The starting design was a helical minibinder of 65 residues, modelled with its second and third helices lying along a helical stretch of Ala-tRNA synthetase from Onygenales. Every structure and outcome described here was computed, and nothing was measured in a lab.

The target sequence, which may be a single domain of the enzyme: MSKTGDIKDLVISRKVVSLKKARFREQFARIHKQVLEAQKSLQKQEIKAALDAINSHFEKPENKDSSHLIVRLPTSANAKAISESINHAKSKLKDKSIYVFAADAEQGRVAHGCYVSSSLSAQGASASNWSGVVSGIVGGKAGGKAPTSIGNGTEVDRVDEAIEAATKYLEQFQL

The starting binder: YKEFERFVEKVFNGELSQEEKDKAFEKHIKEFSERFEYILKNSKNPKRDLEILKFYVRIALSLLQ

Backbone model:
Amino acid sequence: MSKTGDIKDLVISRKVVSLKKARFREQFARIHKQVLEAQKSLQKQEIKAALDAINSHFEKPENKDSSHLIVRLPTSANAKAISESINHAKSKLKDKSIYVFAADAEQGRVAHGCYVSSSLSAQGASASNWSGVVSGIVGGKAGGKAPTSIGNGTEVDRVDEAIEAATKYLEQFQL
Amino acid sequence: YKEFERFVEKVFNGELSQEEKDKAFEKHIKEFSERFEYILKNSKNPKRDLEILKFYVRIALSLLQ
């Protein structure tokens, strides 16, 4: 082929690829937006499930006057569900001390967090010490500002042990 | 499977030339489009399926540059 013919073929080929890409670019941009919005919706659904679980616990007559809750949330290992649960406790359940866990074997992760009531704080309880007990079992680190702490770990098989240890931490205080 | 893994590494490391991107686009974009349709239509685990879609969308967007 002549040198001019080769250049013409190359330009046409680049033009065809460019046109094909334009159609797929629009398709995948829409899909990307849909995926991001679906993840946001799923995250909102998990936050709602977490808050409903906490509120339902204290709405039961046998639990209404309980000073605390230590529970595994019905969610994936969702750090936002943990933080929103703690924020909810801090703002709406100020007289309760709460530890929440969100573990998922497929993710290989445990998200957890706590809020300590002013009553337990006055007795020497601290969110950092409470979460330190949990992190010692599930691994990773926890941190935050009193009266809250949030952490992540990887020892998913030890979540029940961590729940037990978190419960035992509270036994040194008057609930 | 090894060839695909090496390809993915190149995509995520930004190591594909424009010619390689165009060639991979021609080779893979139809499969990616079909996989997205299948997952969207047949999802049984929305959380995992969204992660799979994110992975392929990230690759597809790189090839579409």
């Amino acid at each position: 082929m002549s040198k001019t013919g080769d250049i013409k073929d190359l330009v046409i080929s680049r033009k065809v690829v460019s046109l094909k890409k334009a159609r797929f670019r629009e398709q995948f941009a829409r899909i990307h937006k849909q995926v991001l919005e679906a993840q946001k919706s799923l995250q909102k659904q998990e936050i709602k499930a977490a808050l409903d679980a906490i509120n339902s616990h204290f709405e039961k007559p046998e639990n209404k006057d309980s000073s605390h809750l230590i529970v595994r949330l019905p969610t994936s290992a969702n750090a936002k569900a943990i933080s929103e649960s703690i924020n909810h406790a801090k703002s709406k359940l100020k007289d309760k001390s709460i530890y929440v866990f969100a573990a998922d074997a497929e993710q290989g992760r445990v998200a957890h967090g706590c809020y300590v009531s002013s009553s337990l704080s006055a007795q020497g309880a601290s969110a950092s010490n409470w979460s330190g007990v949990v992190s010692g079992i599930v691994g990773g680190k926890a941190g935050g500002k009193a009266p809250t702490s949030i952490g992540n770990g990887t020892e998913v098989d030890r979540v029940d042990e961590a729940i037990e240890a978190a419960t035992k931490y509270l036994e040194q205080f008057q609930l | 499977y090894k060839e695909f893994e090496r390809f993915v590494e190149k995509v995520f490391n930004g190591e594909l030339s424009q010619e390689e991107k165009d060639k991979a686009f021609e080779k893979h974009i139809k499969e990616f489009s079909e996989r997205f349709e299948y997952i969207l239509k047949n999802s049984k685990n929305p959380k995992r399926d969204l992660e799979i879609l994110k992975f392929y969308v990230r690759i597809a967007l790189s090839l579409l540059q």

At one end of the site, the binder's Asp22 and Glu26 formed salt bridges with target Lys21 and Lys20, respectively. In the middle, its Phe25, Ile29, Phe36, Ala60 and Leu64 gathered around target Phe24 and Phe28. Further along, its Leu50 and Leu53 rested against target Val35. Each new design was made from the best one so far, the baseline, and compared with it.

The first design was Lys10Arg + Ile29Val. Lys10, in the binder's first helix, had no stable contact with the target, while Ile29 lay against target Phe24 and Phe28. Predicted binding was far weaker. The binder could no longer be placed with confidence, so there were no new contacts to explain the loss, and neither replacement could be blamed alone.

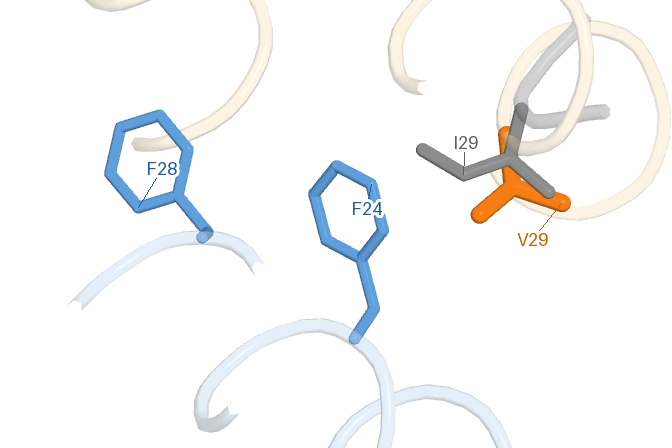
Ile29Val beside target Phe24 and Phe28, with the old side chain in gray, the new one in orange and target residues in blue. Here and below, any dashes link polar atoms that lie close in one sampled model; the description keeps to bonds found in a majority of the models.

Leu50Phe + Leu61Ile changed the third helix, where Leu50 touched target Val35, Ala38 and Gln39, and Leu61 touched target His32. This design scored far below the baseline and gave no reliable binding position. A bulky ring at 50 may have fitted poorly, or isoleucine, which branches close to the backbone, may have been the wrong shape at 61.

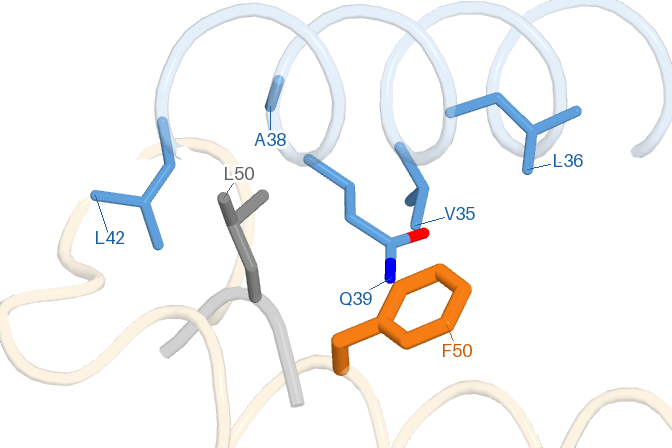
Leu50Phe with target Val35, Leu36, Ala38, Gln39 and Leu42.

Next came Glu51Gln + Leu64Glu. Glu51 had no lasting partner, but Leu64 nestled among target Lys21, Phe24, Arg25 and Phe28, with its backbone hydrogen-bonded to that arginine. Predicted binding fell sharply, and the binder's placement became uncertain. The likelier culprit was Leu64Glu, since pushing a charge against aromatic rings strips it of water and offers little in return.

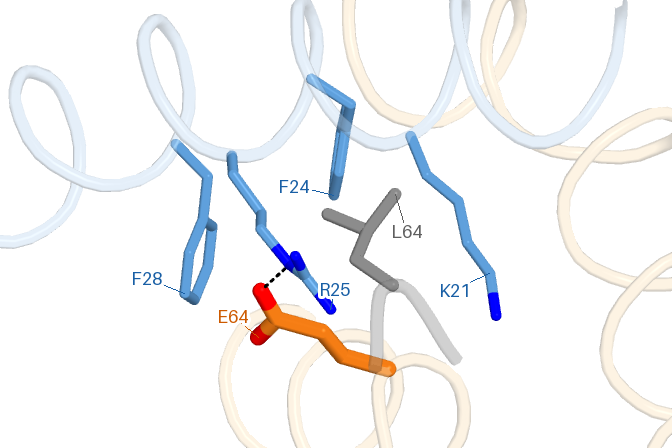
Leu64Glu among target Lys21, Phe24, Arg25 and Phe28.

Glu51Ser + Arg58Glu replaced two charged residues in the third helix, neither of which consistently touched the target. The design scored far above the baseline and took its place. Glu58 now leaned on target His32 and hydrogen-bonded to it, while Ser51 grazed target Gln39. The whole binder shifted too: its Asp22 moved from target Val17 and Lys21 to Lys20 and Phe24, its Phe25 let go of target Val17, and its Gln18 picked up that valine. The new bond to histidine plausibly helped, although losing the glutamate at 51 may also have mattered.

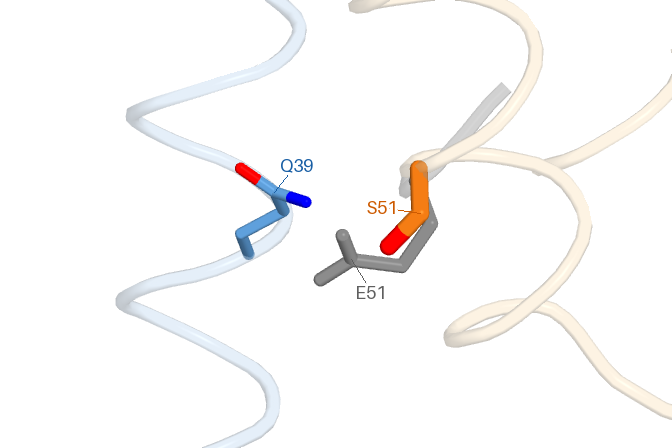
Glu51Ser next to target Gln39.

With both replacements carried forward, the next design added Tyr1Ser + Ile29Val. Tyr1, at the binder's tip, had no regular contact, and Ile29 now touched target Phe24, Gln27 and Phe28. Predicted binding was stronger, and this became the baseline. Ser1 found no partner either, and Val29 kept target Gln27 and Phe28 but lost Phe24, so the contacts did not explain the gain. Ile29Val had also been part of the first design's large loss, which shows how little one paired result says about a single replacement.

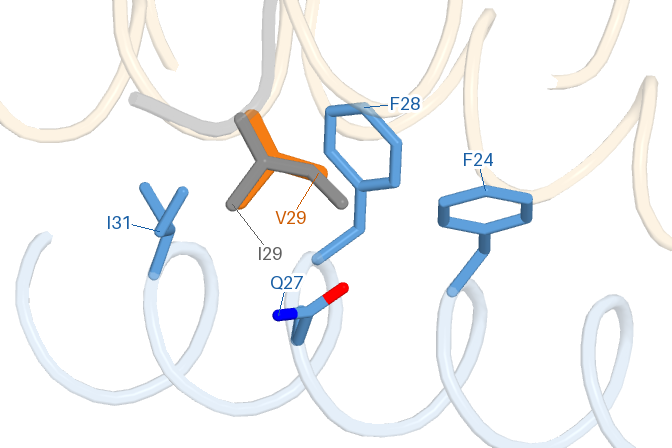
Ile29Val with target Phe24, Gln27, Phe28 and Ile31.

Ser33Gln + Ile52Thr was built on that new baseline, in which Ser33 only brushed target Ile31 and Ile52 had no settled contact. The design scored about the same and was not kept. The longer Gln33 lay against target Ile31 and hydrogen-bonded to Gln34. A bond between exposed polar groups may gain little, because water can satisfy them about as well.

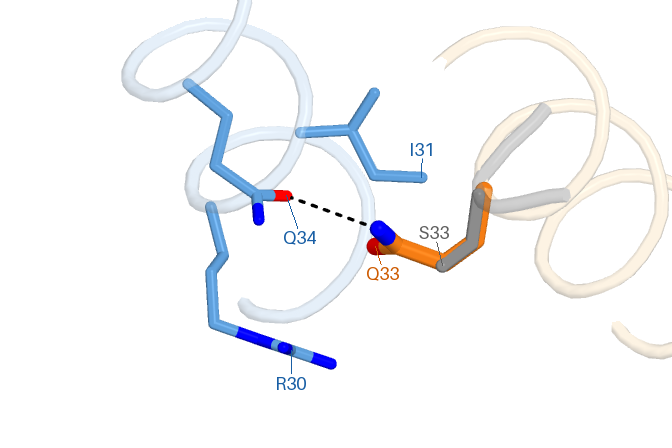
Ser33Gln near target Arg30, Ile31 and Gln34.

Ser33Gln + Val57Ile combined the same replacement with one at Val57, which sat against target Phe28 and His32. Predicted binding hardly moved. Gln33 made the same contacts as before, and Ile57 additionally reached target Ile31, but the binder's Lys54 lost touch with target Val35. Valine seemed to fill its space well enough already.

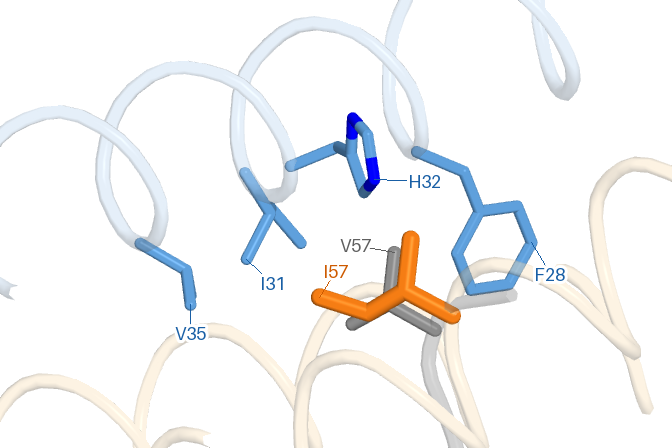
Val57Ile with target Phe28, Ile31, His32 and Val35.

In Ser33Gln + Ser62Arg, the serine beside target Ile31 changed along with a third-helix serine that had no steady partner. The result was level with the baseline. Gln33 again met target Ile31 and Gln34, and Arg62 engaged nothing. With three different companions, the glutamine's extra hydrogen bond had brought no clear benefit.

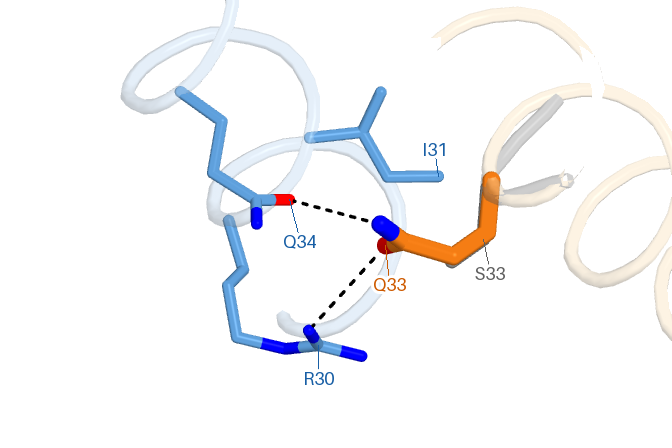
Ser33Gln alongside target Arg30, Ile31 and Gln34.

Val29Ile + Leu53Met altered two hydrophobic contacts, Val29 on target Gln27 and Phe28, and Leu53 on target Val35. Predicted binding was essentially unchanged. Ile29 regained target Phe24, and Met53 stayed on target Val35, although the binder's Lys54 slipped off it. Flexible, nonpolar methionine appeared to be an adequate substitute for leucine here.

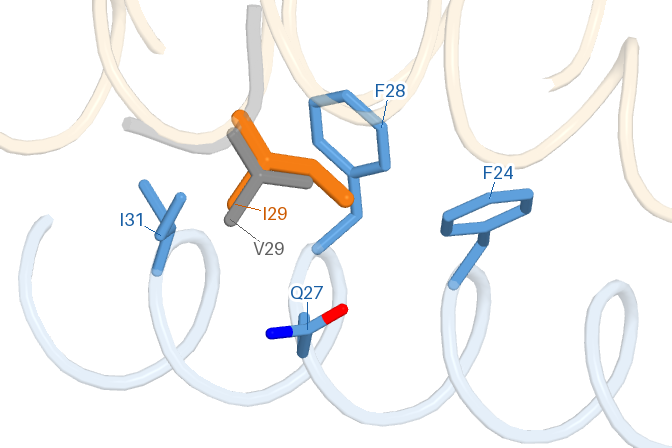
Val29Ile facing target Phe24, Gln27, Phe28 and Ile31.

Phe25Leu + Asn45Val followed. Phe25 rested on target Phe24 and Phe28, and Asn45, in the loop before the third helix, hydrogen-bonded to target Glu106. The design scored below the baseline. Leu25 only skimmed target Phe24, and Val45 had no stable contact. The binder shifted, with its Asp22 returning to target Lys21 and its Gln18 leaving target Val17, while its Val29 and Phe36 picked up target Phe24 and Phe28, respectively. Losing the aromatic packing, the loop's hydrogen bond or both could account for the drop.

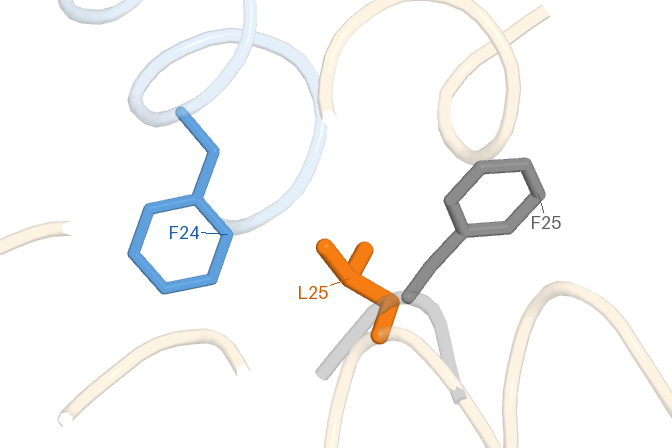
Phe25Leu beside target Phe24, with the old binder laid onto the new pose.

Val57Ile + Ser62Arg brought together two earlier replacements, at the valine touching target Phe28 and His32 and at the unpartnered serine. Predicted binding stayed about where it was. Ile57 again added target Ile31, and Arg62 again found nothing to hold, suggesting that both positions had room for a larger side chain without needing one.

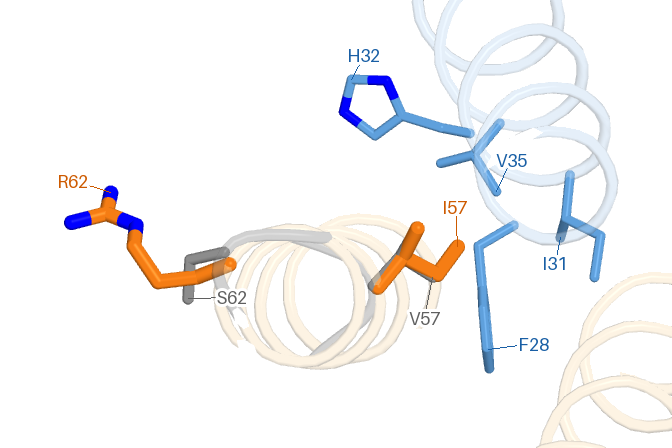
Val57Ile + Ser62Arg with target Phe28, Ile31, His32 and Val35.

Lys47Glu + Arg48Ala changed the start of the third helix, where Lys47 formed a salt bridge with target Glu46 and Arg48 formed one with target Glu106. This design scored on a par with the baseline. Both bridges were gone, leaving Glu47 in faint contact with target Leu42 and Ala48 without a partner. These charge pairs probably contributed little, as is common at an interface's edge, where water screens them.

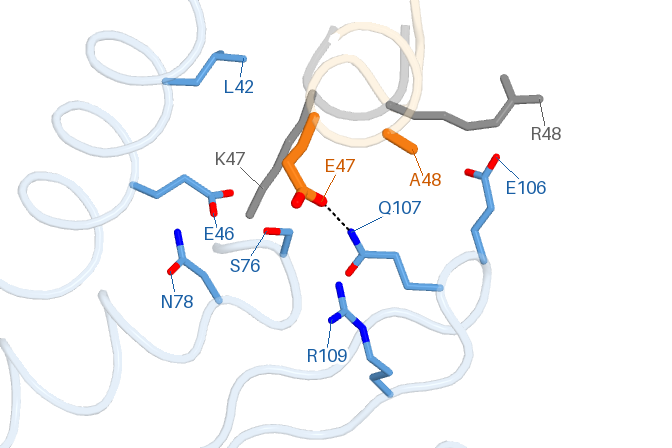
Lys47Glu + Arg48Ala with nearby target residues, including Leu42, Glu46 and Glu106.

In Glu19Asp + Val29Ile, the old glutamate had no consistent contact, and the old valine touched target Gln27 and Phe28. There was no real change in predicted binding. Asp19 remained unengaged, and Ile29 reached target Phe24 once more, apparently to little advantage.

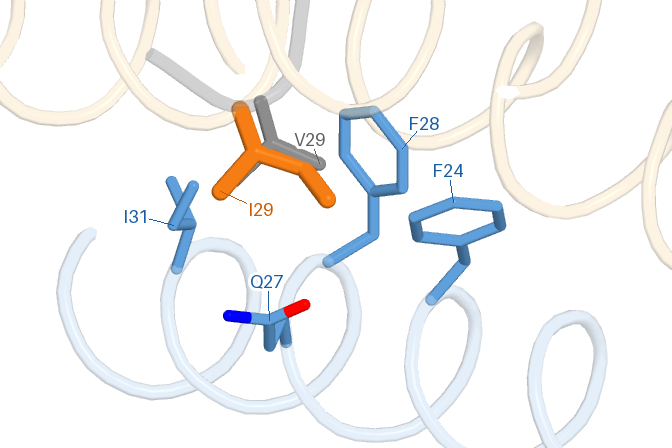
Val29Ile against target Phe24, Gln27, Phe28 and Ile31.

Asp22Glu + Gln65Glu involved the positively charged end of the site. Asp22 paired with target Lys20 and lay against Phe24, while the binder's terminal Gln65 lightly touched target Lys21 and Arg25. The design roughly matched the baseline. Glu22 preserved the aspartate's contacts, and Glu65 made a backbone hydrogen bond to target Lys21. Either length of acidic side chain seemed to suit position 22.

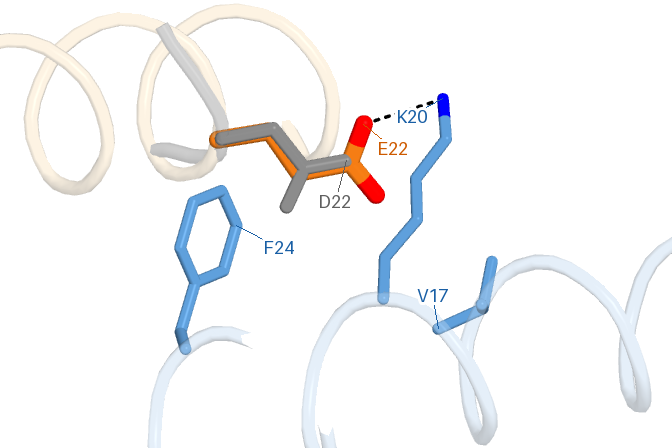
Asp22Glu with target Val17, Lys20 and Phe24.

Ala60Val + Leu61Gln replaced neighbors in the third helix. Ala60 touched target Phe28, and Leu61 spread across target Arg25, Phe28, Ala29 and His32. Predicted binding held steady. Val60 stayed on target Phe28, while Gln61 retained only target His32. Elsewhere, the binder's His28 gained contact with target Phe28, and its Phe32 with target Ile31. That added packing, or the larger valine, may have offset what the leucine had supplied.

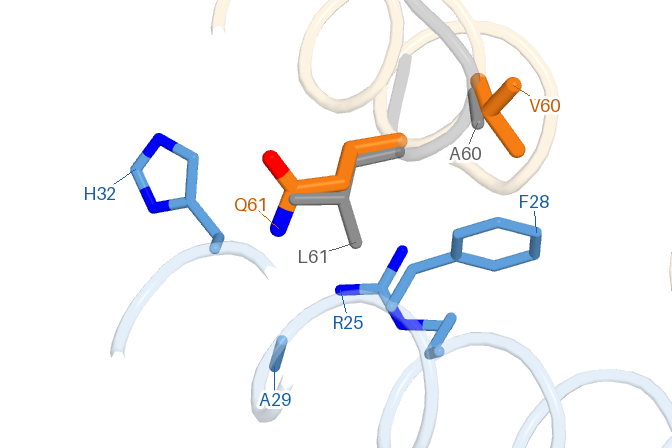
Ala60Val + Leu61Gln beside target Arg25, Phe28, Ala29 and His32.

Val29Ile + Glu58Thr changed the valine on target Gln27 and Phe28 together with the glutamate bonded to target His32. It scored about even with the baseline. Ile29 recovered target Phe24, but the shorter Thr58 scarcely reached the histidine and made no hydrogen bond to it. That bond therefore looked dispensable in this setting. The earlier large gain may have owed more to removing Arg58 or Glu51, or to the accompanying shift of the binder.

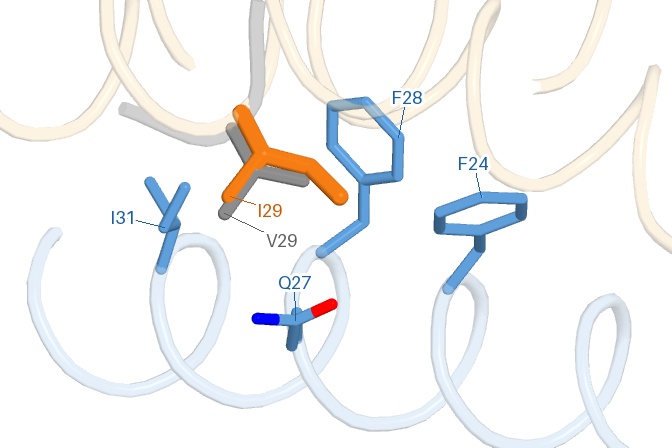
Val29Ile near target Phe24, Gln27, Phe28 and Ile31.

Ala24Gly + Val29Ile lay entirely in the second helix, where Ala24 had no lasting target contact and Val29 met target Gln27 and Phe28. Predicted binding was much the same. Gly24 stayed out of the interface, and Ile29 added target Phe24. Glycine tends to loosen a helix, but no such cost showed in this pair.

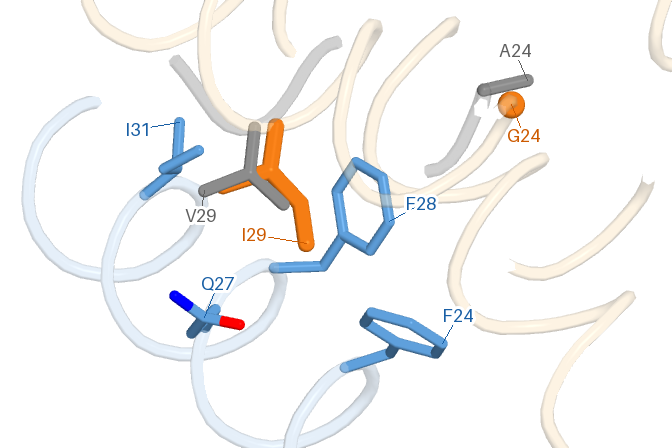
Ala24Gly + Val29Ile with target Phe24, Gln27, Phe28 and Ile31.

Val29Ile + Leu40Gln replaced the same valine and a leucine that just reached target Ala38. The design scored neither clearly above nor below the baseline. Gln40 kept that marginal contact, Ile29 touched target Phe24, and the binder's Phe32 gained target Ile31. Restoring isoleucine had now made little difference with several companions, hinting that the gain from Tyr1Ser + Ile29Val did not depend on valine.

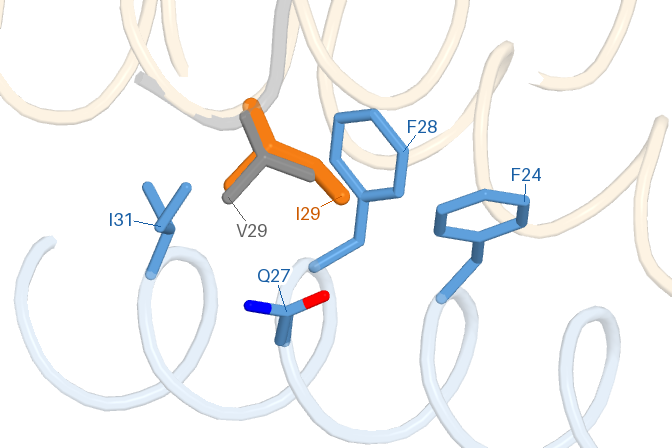
Val29Ile among target Phe24, Gln27, Phe28 and Ile31.

His28Tyr + Phe36Glu changed two ring-bearing residues of the second helix. The binder's His28 grazed target Phe28, while its Phe36 covered target Gln34, Val35 and Ala38. Predicted binding was far weaker. Tyr28 had no steady partner, and Glu36 kept only target Gln34. The binder shifted, separating its Lys47, Lys54 and Leu61 from target Glu46, Val35 and His32, respectively. Placing a charge where a ring had covered nonpolar side chains was the likely cause, although the tyrosine's share could not be separated out.

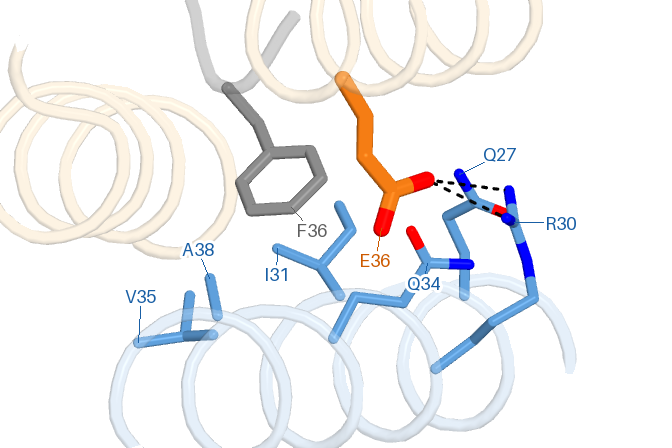
Phe36Glu with target Gln27, Arg30, Ile31, Gln34, Val35 and Ala38.

The best design overall was therefore the fifth, carrying Tyr1Ser + Ile29Val + Glu51Ser + Arg58Glu. It scored far above the starting design, and its interface was predicted with confidence.

Its sequence: SKEFERFVEKVFNGELSQEEKDKAFEKHVKEFSERFEYILKNSKNPKRDLSILKFYVEIALSLLQ

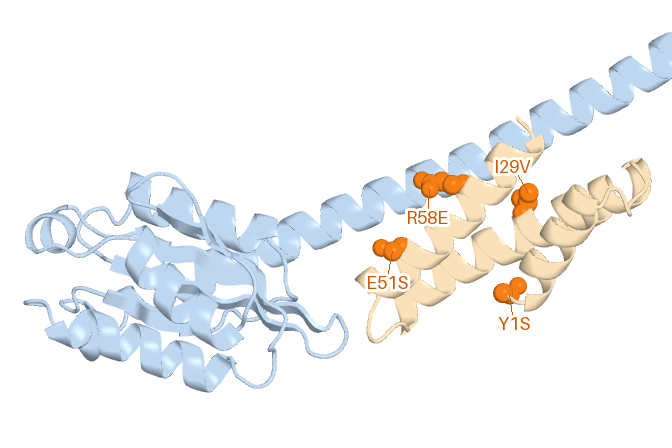
The whole final complex, with the target in pale blue, the binder in pale orange and the side chains that differ from the start as orange spheres.

Against this target, the predictions favor a binder that lays nonpolar side chains along the stripe formed by target Phe24, Phe28, His32, Val35 and Ala38. The binder's Phe25, Val29, Phe32, Val57, Ala60, Leu61 and Leu64 covered the aromatic end, and its Phe36, Leu50 and Leu53 covered the other. The safest choices are phenylalanine at 25 and 36 and leucine at 50 and 64, bearing in mind that each was changed only as half of a pair. There was more freedom elsewhere: valine or isoleucine at 29 and 57, leucine or methionine at 53, and alanine or valine at 60.

Around that core, the predictions favor serine at binder position 51 with glutamate or threonine at 58, in place of the original glutamate and arginine. They also support serine at 1, for reasons the contacts did not reveal, and accept either acid at 22 opposite target Lys20. An extra hydrogen bond from 33 and the salt bridges from 47 and 48 made little apparent difference. The main things to avoid are negative charges at binder positions 36 and 64, and phenylalanine at 50 combined with isoleucine at 61. Lys10Arg also deserves caution, since its only appearance came with a large, unexplained loss in predicted binding.